# Antibody variants against an MmcQ/YjbR family DNA-binding protein

The target was an MmcQ/YjbR family DNA-binding protein from Thomasclavelia.

Target sequence: MQQCIDGNPYRTRILDYVAERYQSYPQFPWKSAPEHGTLKTAKGKWYGVIMHIPYRSLGIDVDGMTDVCNLKNRPEFIQELIDYKCFYPAYHMNKTYWFTILLDQKLSWKQLQELIDESYRLVSAGK

Starting antibody Fv, numbered sequentially along each chain: VH: EVQLVESGAEVKKPGSSVKVSCMASGGTFSIDTFSWVRQAPGQGLEWMGGIIIDFGKTNYAQKFQGRVTITADASTSTVYMELSSLRSEDTAVYYCARVDLEMTESGFTFTMDVWGQGTTVTVSS VL: QSALTQPASLSGSPGQSITISCSGSSSDIERLNSVSWYQQHPGKAPKLIIYDVSKRPSGVSDRLSGSKSGTTASLTISGLQAEDEADYYCSSSISDNVHVFGGGTKLTVL

Here is the predicted structure of the unmutated complex.
């Protein structure tokens, strides 16, 4: 069940952004996880996964659920990006090429857009 | 890296129960998935059941439904398998395995990528 | 019988290639997105050698390859060596963390 979104609706902003920029709409392939949406390029390759998961799934000792997004990047960039505050090792994806963004944090929208665009670019180039 | 250490060998009488433990280290227990697999002497591998801790879900092979219970204790990073109403044919090596749950473009994959050393359970009268 | 059928035993000579089959019903294999293969030497725990049909974990020789066609998955070992002598099991995930194993294949290197 999705948490109340009366705080920071980055989930909605991300979905609006990729719809406008890439004509990319989430698909929800998992009945057991209906809030987990895959974001695909025109060729059908994943460049993002937006999800609603327990904080404890990221190792955060807090009750409740949070929105997160998995994105792709180069391994060396990911290694420097992980801070266990906004950026975590990838949730249920390859941790070398994917990372998780905690969307309840005060992250720059511009930085988030740049990360989304880079993921889309890498996946489109076949990386 | 994830490592699994199982409890020691057990000798049990028919009709009793056994509870085997599997302590995990080197990973994030709250998002791990585990399976129990047994192997009778000279026989193949037989899946018994498993637990997806992140989803709070257990599944059991139909053959063991009603006799097997799989539980987890996050405070000790330990998974347990309890088999009741033991019979001589339950004599086997019992393995725990960490199951890598990965979201891929082909869907969810469940791969037993790390195995415990095995626990020998002997049921004799 | 097991839902996945493997030959009980196979043999090959050093340097040759051998293929171990793993057959299921059309609905079981067709619906399952991943097939795994495990190698087990005597007295040891099983070891994952192939996952998701054809992917190799780090540290597994590229002499081992996996494939799937229709309702049959295959493990091929090329350049057969003495250390390849072991039992081999195929496995398929048939729902969320529900698994089935083949009956196993004893591979002998002569």
């Amino acid at each position: 069940m999705q948490q109340c979104i009366d705080g920071n609706p980055y989930r909605t902003r991300i979905l609006d952004y990729v719809a406008e920029r890439y004509q990319s709409y989430p698909q929800f392939p998992w009945k057991s996880a209906p809030e987990h949406g895959t974001l695909k390029t025109a060729k059908g390759k994943w460049y993002g996964v937006i999800m609603h998961i327990p904080y404890r799934s990221l190792g955060i000792d807090v009750d409740g659920m949070t929105d997160v997004c998995n994105l792709k990047n180069r391994p060396e960039f990911i290694q420097e990006l992980i801070d266990y505050k906004c950026f975590y090792p990838a949730y249920h994806m390859n941790k070398t090429y994917w990372f998780t963004i905690l969307l309840d944090q005060k992250l720059s929208w511009k930085q988030l857009q740049e990360l989304i665009d880079e993921s889309y670019r890498l996946v489109s180039a076949g990386k | 890296e994830v490592q699994l250490v199982e409890s020691g060998a057990e000798v049990k009488k028919p009709g009793s129960s056994v509870k085997v433990s599997c302590m995990a280290s080197g990973g994030t227990f709250s998002i791990d998935t585990f399976s129990w697999v047994r192997q009778a002497p000279g026989q193949g591998l037989e899946w018994m059941g498993g637990i997806i801790i992140d989803f709070g879900k257990t599944n059991y092979a139909q053959k063991f439904q009603g006799r097997v219970t799989i539980t987890a204790d996050a405070s000790t990073s330990t998974v347990y398998m309890e088999l009741s109403s033991l019979r001589s044919e339950d004599t086997a090596v019992y393995y725990c395995a960490r199951v890598d749950l990965e979201m891929t473009e082909s869907g969810f994959t469940f791969t037993m990528d790390v195995w415990g050393q095995g626990t020998t359970v002997t049921v004799s009268s | 019988q097991s839902a996945l059928t493997q030959p009980a035993s196979l043999s090959g000579s050093p340097g040759q290639s051998i293929t171990i089959s793993c057959s299921g019903s059309s609905s079981d294999i067709e619906r399952l997105n991943s097939v795994s293969w495990y190698q087990q030497h005597p007295g040891k725990a099983p070891k994952l050698i192939i996952y998701d049909v054809s992917k190799r974990p780090s540290g597994v020789s590229d002499r081992l390859s996996g494939s799937k066609s229709g309702t049959t998955a295959s493990l091929t070992i090329s350049g057969l060596q003495a250390e390849d002598e072991a039992d081999y099991y195929c496995s398929s995930s048939i729902s969320d963390n529900v698994h089935v194993f083949g009956g196993g294949t004893k591979l002998t290197v002569l």

All structures, and every gain, loss or lack of change described here, were computational predictions rather than measurements.

## Variant 1: H:G107N

H:G107N, in CDR-H3, was predicted to be harmful. (H: and L: mark the antibody's heavy and light chains; residues without a prefix belong to the target.) The starting Fv served as the template, meaning the best design so far. Neither it nor the variant could be placed reliably on the target, so there were no contacts to explain the loss.

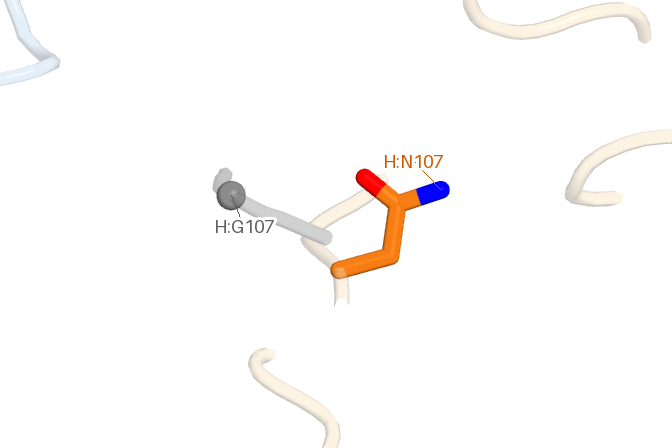
H:G107N with the old binder laid onto the new pose and no target residue close enough to draw, in the close-up colours of gray for old side chains, orange for new ones and blue for the target. In every panel, a dashed line is a polar contact in that particular model; a bond that most other predictions lack is treated as absent in the text.

## Variant 2: H:D54P

With H:D54P in CDR-H2, the Fv was expected to be a weaker binder. Proline removed a negative charge and restricted the backbone, and either change could have mattered. The binding mode remained undefined, and the aspartate stayed.

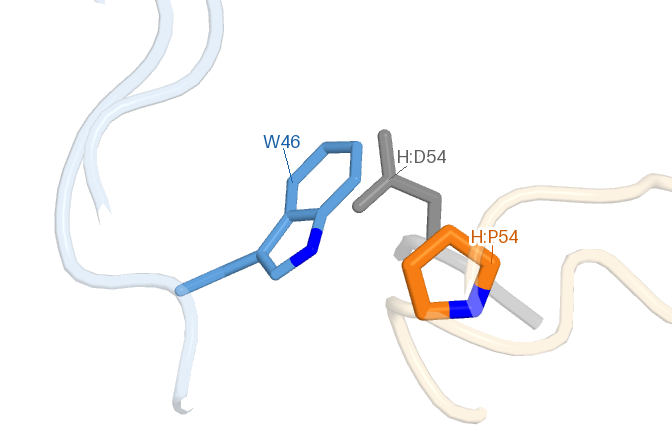
H:D54P near target Trp46, with the old binder laid onto the new pose.

## Variant 3: H:G107A

The mutation H:G107A was predicted to be harmful, again without a trustworthy model of the complex. Since both alanine and asparagine fared worse than glycine, the starting loop may have benefited from glycine's backbone freedom, although no contacts supported that inference.

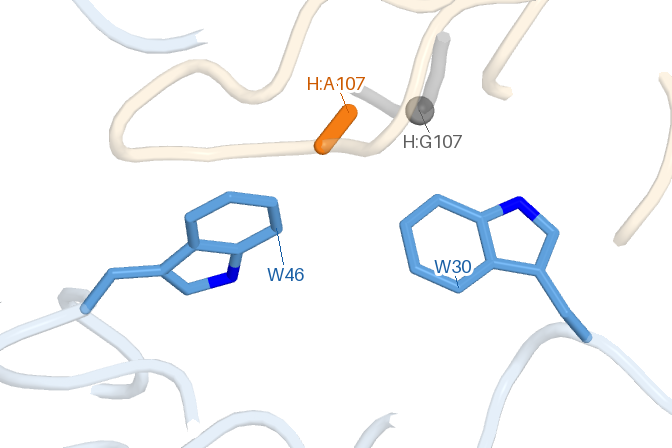
H:G107A with target Trp30 and Trp46.

## Variant 4: H:T104V

H:T104V, also in CDR-H3, was predicted to be harmless, though no real improvement. Valine kept the branched shape of threonine while trading its hydroxyl for a methyl group. With the Fv still lacking a settled position, this said little about the site, and the template was unchanged.

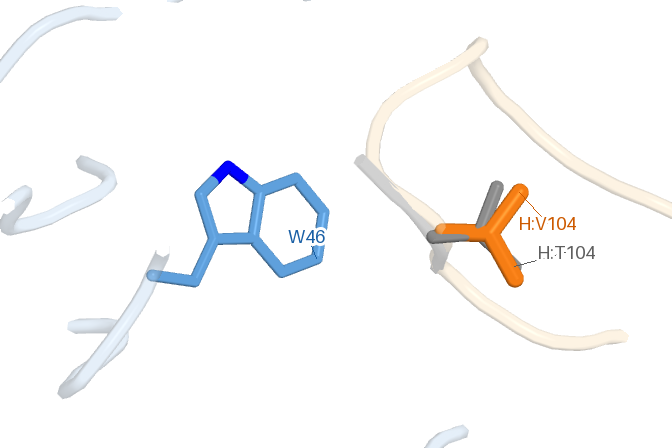
H:T104V with target Trp46.

## Variant 5: H:T28I, H:S30M and H:G107N

Combining H:T28I and H:S30M in CDR-H1 with H:G107N in CDR-H3 gave what was expected to be a stronger binder. For the first time, the Fv adopted a well-defined position. H:Ile28 lay against Leu58 and Gly59, and H:Met30 against Arg56, so two small polar residues had given way to hydrophobic ones along a helical stretch of the target and the adjoining loop. H:Asn107 only grazed Trp30.

Isoleucine suited a leucine neighbour, and methionine could plausibly rest along the aliphatic part of an arginine. H:G107N had been unfavorable alone, which suggested that the CDR-H1 changes were needed, but their separate effects, and any cooperation with the asparagine, were unresolved. All three mutations entered the new template.

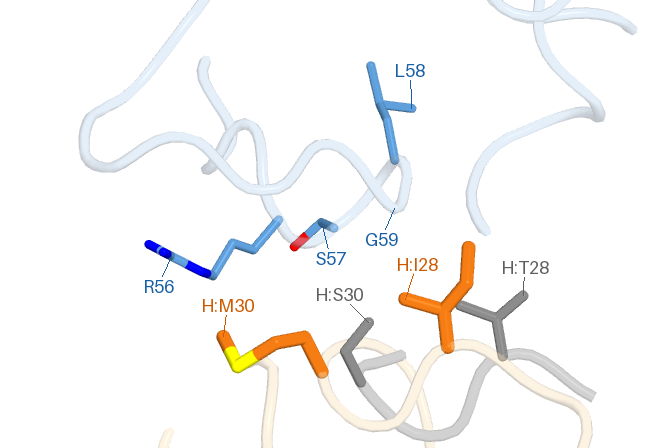
H:S30M and H:T28I with target Arg56, Ser57, Leu58 and Gly59.

## Variant 6: L:D96L

L:D96L, in CDR-L3, was predicted to be very harmful. In the template, L:Asp96 formed a hydrogen bond with Ser32, in a target loop. Leucine was similar in size but had no side-chain oxygen to accept that bond, and the variant no longer docked reliably. The polar contact therefore seemed important, and the aspartate was retained.

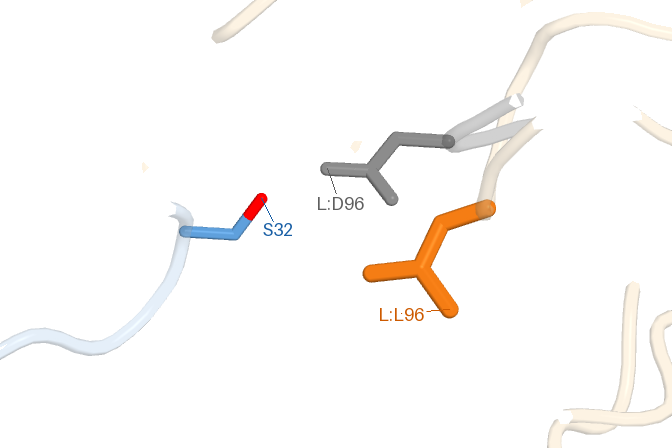
L:D96L beside target Ser32, with the variant laid onto the earlier design's pose.

## Variant 7: H:F55Y

The H:F55Y variant was expected to be a much weaker binder. H:Phe55, in CDR-H2, had rested its ring against Ser32 and Ala33, whereas the tyrosine version had no dependable binding mode. The only chemical difference was a hydroxyl group. Perhaps there was no room for it, or it would have been buried without a hydrogen-bonding partner. The template kept phenylalanine.

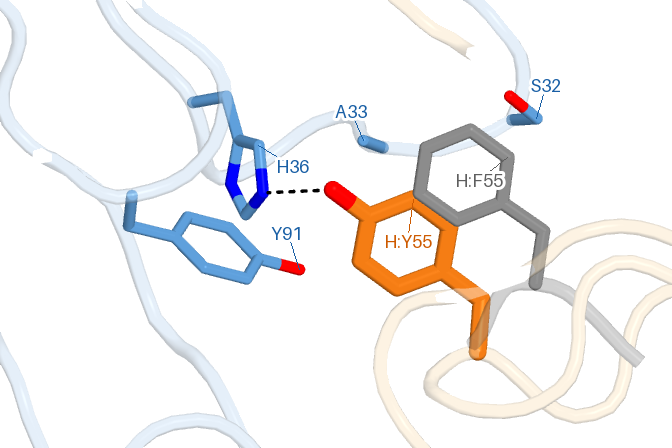
H:F55Y with target Ser32, Ala33, His36 and Tyr91.

## Variant 8: H:D32L

H:D32L, in CDR-H1, was predicted to be helpful. Neither the aspartate nor the leucine made a persistent contact with the target. The visible gain was elsewhere, in a new salt bridge between H:Glu105 of CDR-H3 and Lys45.

The effect was therefore probably indirect. Replacing a charged residue with a hydrophobic one may have changed how the heavy-chain loops sat against each other, though the contacts did not establish a mechanism. This variant became the template.

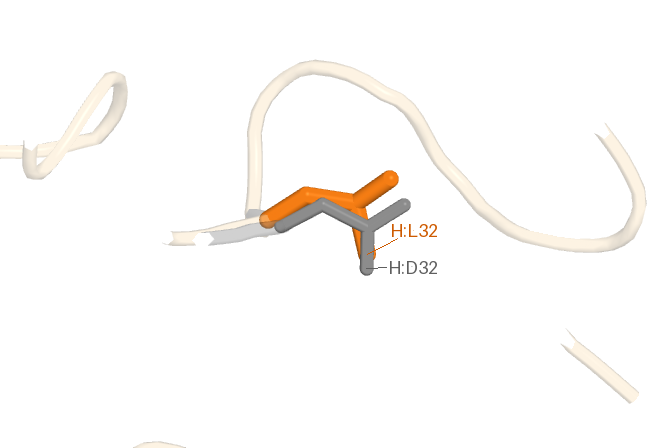
H:D32L, with no target residue close enough to draw.

## Variant 9: L:D96F

Introducing L:D96F was predicted to be strongly harmful. The hydrogen bond from L:Asp96 to Ser32 was again impossible, and the position of the Fv became uncertain. An aromatic ring was no remedy for what leucine had lacked, consistent with this site needing a polar partner more than additional hydrophobic surface. The mutation was dropped.

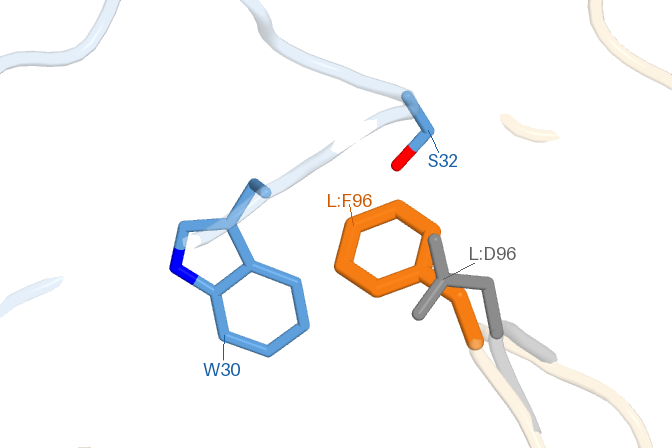
L:D96F with target Trp30 and Ser32, the variant laid onto the earlier design's pose.

## Variant 10: H:I28H, H:I31H and H:E105Q

An Fv carrying H:I28H, H:I31H and H:E105Q was expected to be a far weaker binder, and it lost the template's defined orientation. H:Ile28 had covered Leu58 and Gly59, while H:Ile31 had contacted Ser57 and Tyr91. H:Glu105 had lain against Lys45 and Trp46, forming a salt bridge with the lysine and a hydrogen bond with the tryptophan's backbone.

The histidines put flat, polar rings where branched aliphatic groups had fitted. Glutamine could still form hydrogen bonds, but lacked the charge to pair with Lys45. Any of these changes might have been costly, and the combination did not distinguish them. None was kept.

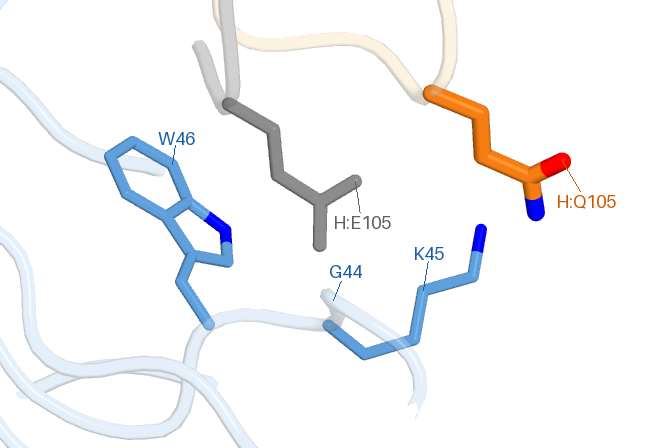
H:E105Q with target Gly44, Lys45 and Trp46, the variant laid onto the earlier design's pose.

## Variant 11: H:D54L

H:D54L was predicted to be severely harmful. In the template, H:Asp54 sat against Tyr91 and hydrogen-bonded to Ser57, Tyr91 and His92, linking the helical stretch to a neighbouring target loop. Leucine could fill a similar space but could not sustain that network, which probably explained why no reliable complex emerged. The aspartate stayed, as it had after the proline substitution, although that earlier comparison had lacked a defined interface.

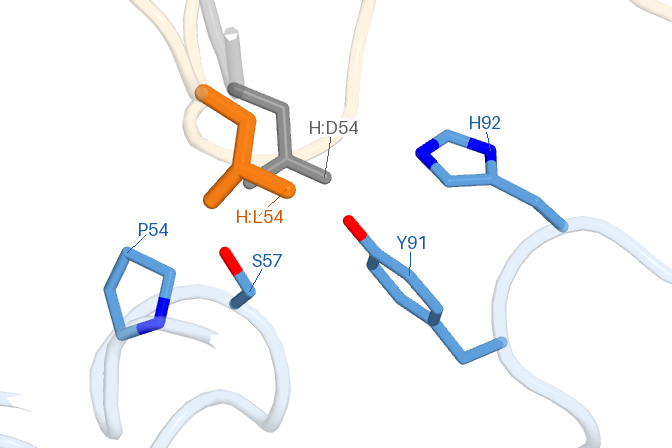
H:D54L with target Pro54, Ser57, Tyr91 and His92, the variant laid onto the earlier design's pose.

## Variant 12: H:E105Y

With H:E105Y alone, the Fv was expected to be a much weaker binder, and its placement could no longer be trusted. Tyrosine might in principle have stacked with Trp46 or the lysine side chain, but it gave up the carboxylate that paired with Lys45 and added bulk near the Trp46 backbone hydrogen bond. This single mutation supported a preference for glutamate, without showing whether charge or shape mattered more. The template was unchanged.

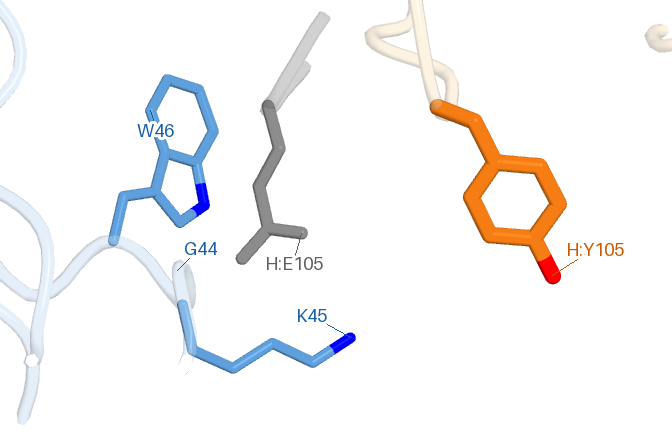
H:E105Y with target Gly44, Lys45 and Trp46, the variant laid onto the earlier design's pose.

## Variant 13: H:F108L

H:F108L, in CDR-H3, was predicted to be very helpful. The phenylalanine had contacted both Trp30 and Ala33, and the smaller leucine kept only the contact with Trp30. Around it, however, H:Thr104 and H:Asn107 gained backbone hydrogen bonds to Trp30, and H:Phe55 gained contact with Ser32.

A reasonable inference was that the ring had held this target loop slightly away, and that leucine allowed a closer fit while preserving hydrophobic contact. Trimming one side chain thus appeared to benefit its neighbours. The variant became the new template.

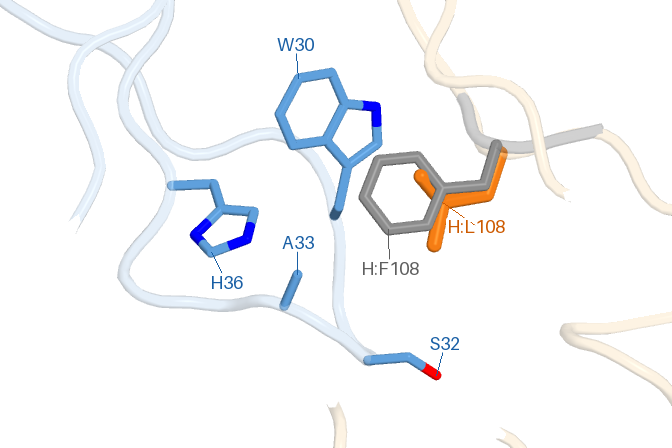
H:F108L with target Trp30, Ser32, Ala33 and His36.

## Variant 14: H:T33S, L:E30G and L:S93Q

Together, H:T33S, L:E30G and L:S93Q were predicted to be harmless, leaving the design about where it stood. These positions, in CDR-H1, CDR-L1 and CDR-L3 respectively, had no consistent contact with the target before or after mutation. Elsewhere, H:Ile31 gained contact with His92, while L:Asp96 lost its hydrogen bond to the Ser32 backbone. Those shifts may have offset each other. With no clear advantage, the mutations were not carried forward.

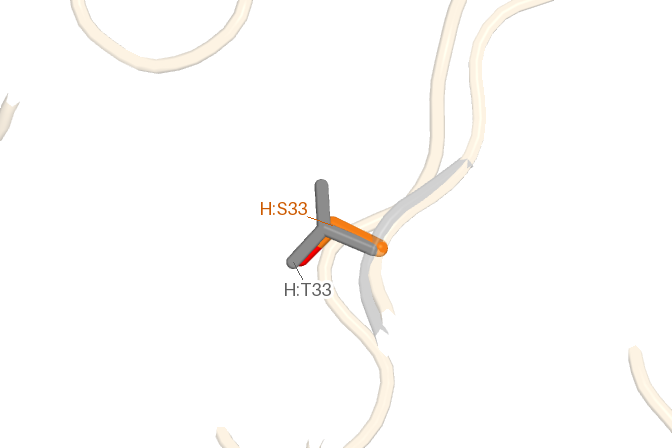
H:T33S, with no target residue close enough to draw.

## Variant 15: H:M30D, H:E102S and H:M103A

The combination of H:M30D, H:E102S and H:M103A was expected to make a far weaker binder, with no well-defined complex. In the template, H:Met30 lay across Pro54, Arg56 and Ser57, and H:Glu102 merely brushed His92 and Asn94. H:Met103 was extensively engaged, contacting Trp30, Met51, Tyr91, His92 and Met93, with a main-chain hydrogen bond to the His92 backbone.

Alanine could in principle preserve that bond, but could not fill the largely aromatic and hydrophobic site. Aspartate at H:30 offered a possible charge partner for Arg56 at the cost of nonpolar surface. Losing the methionines was a plausible cause, although no mutation was tested separately. The template stayed as it was.

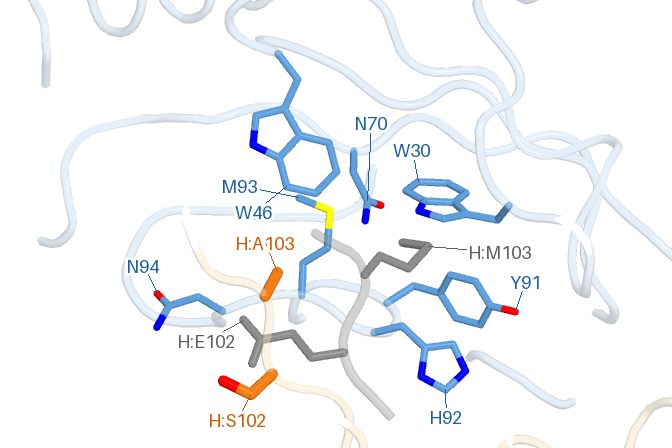
H:M103A and H:E102S with target Trp30, Trp46, Asn70, Tyr91, His92, Met93 and Asn94, the variant laid onto the earlier design's pose.

## Variant 16: L:D96W

L:D96W was predicted to be very harmful. In this template, L:Asp96 sat against Ser32 and hydrogen-bonded to both its side chain and its backbone. Tryptophan was much larger and could not accept hydrogen bonds as a carboxylate does, and the variant had no convincing binding mode. As with leucine and phenylalanine, the likely problem was the loss of a compact polar partner for Ser32.

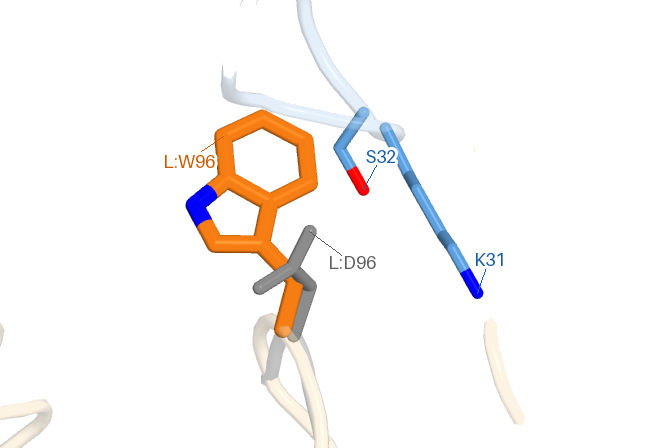
L:D96W with target Lys31 and Ser32, the variant laid onto the earlier design's pose.

## The final design and what the predictions favored

The best design overall was variant 13, carrying H:T28I, H:S30M, H:D32L, H:G107N and H:F108L. It was expected to be a much stronger binder than the starting Fv, and its interface was modelled with confidence.

Final sequence: VH: EVQLVESGAEVKKPGSSVKVSCMASGGIFMILTFSWVRQAPGQGLEWMGGIIIDFGKTNYAQKFQGRVTITADASTSTVYMELSSLRSEDTAVYYCARVDLEMTESNLTFTMDVWGQGTTVTVSS VL: QSALTQPASLSGSPGQSITISCSGSSSDIERLNSVSWYQQHPGKAPKLIIYDVSKRPSGVSDRLSGSKSGTTASLTISGLQAEDEADYYCSSSISDNVHVFGGGTKLTVL

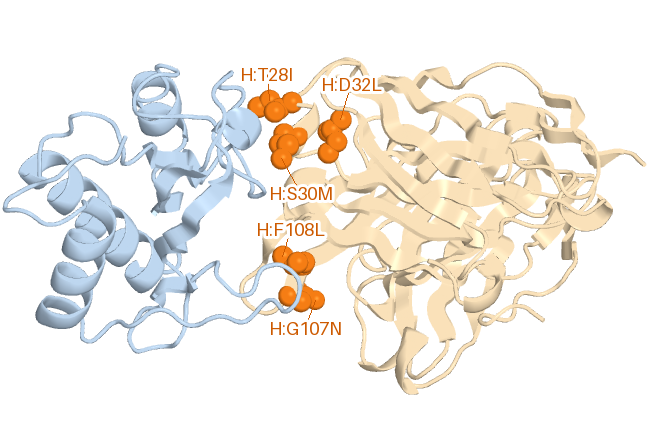
The whole final complex, with the target in pale blue, the binder in pale orange and the side chains that differ from the start as orange spheres.

The predictions favored a mainly heavy-chain interface built from well-fitted hydrophobic side chains. H:Ile28, H:Met30 and H:Ile31 covered the surface from Pro54 to Gly59 and reached Tyr91. H:Met103 occupied the site between Trp30, Met51 and the Tyr91–Met93 loop, with H:Leu101 also against His92 and both making backbone hydrogen bonds to it. Evidence for these CDR-H1 residues and H:Met103 came from contacts and combined mutations, so their individual worth remained uncertain.

Single mutations gave clearer guidance. The models favored carboxylates at H:Asp54 for Ser57, Tyr91 and His92, at H:Glu105 for Lys45 and the Trp46 backbone, and at L:Asp96 for Ser32. Near the Trp30–Ala33 loop they preferred phenylalanine at H:55 and leucine at H:108, the latter accompanied by backbone hydrogen bonds from H:Thr104 and H:Asn107 to Trp30. Leucine at H:32 helped without direct contact. The changes to avoid, by these predictions, were hydrophobic or aromatic replacements for those carboxylates, an added hydroxyl at H:55, and extra ring bulk at H:108.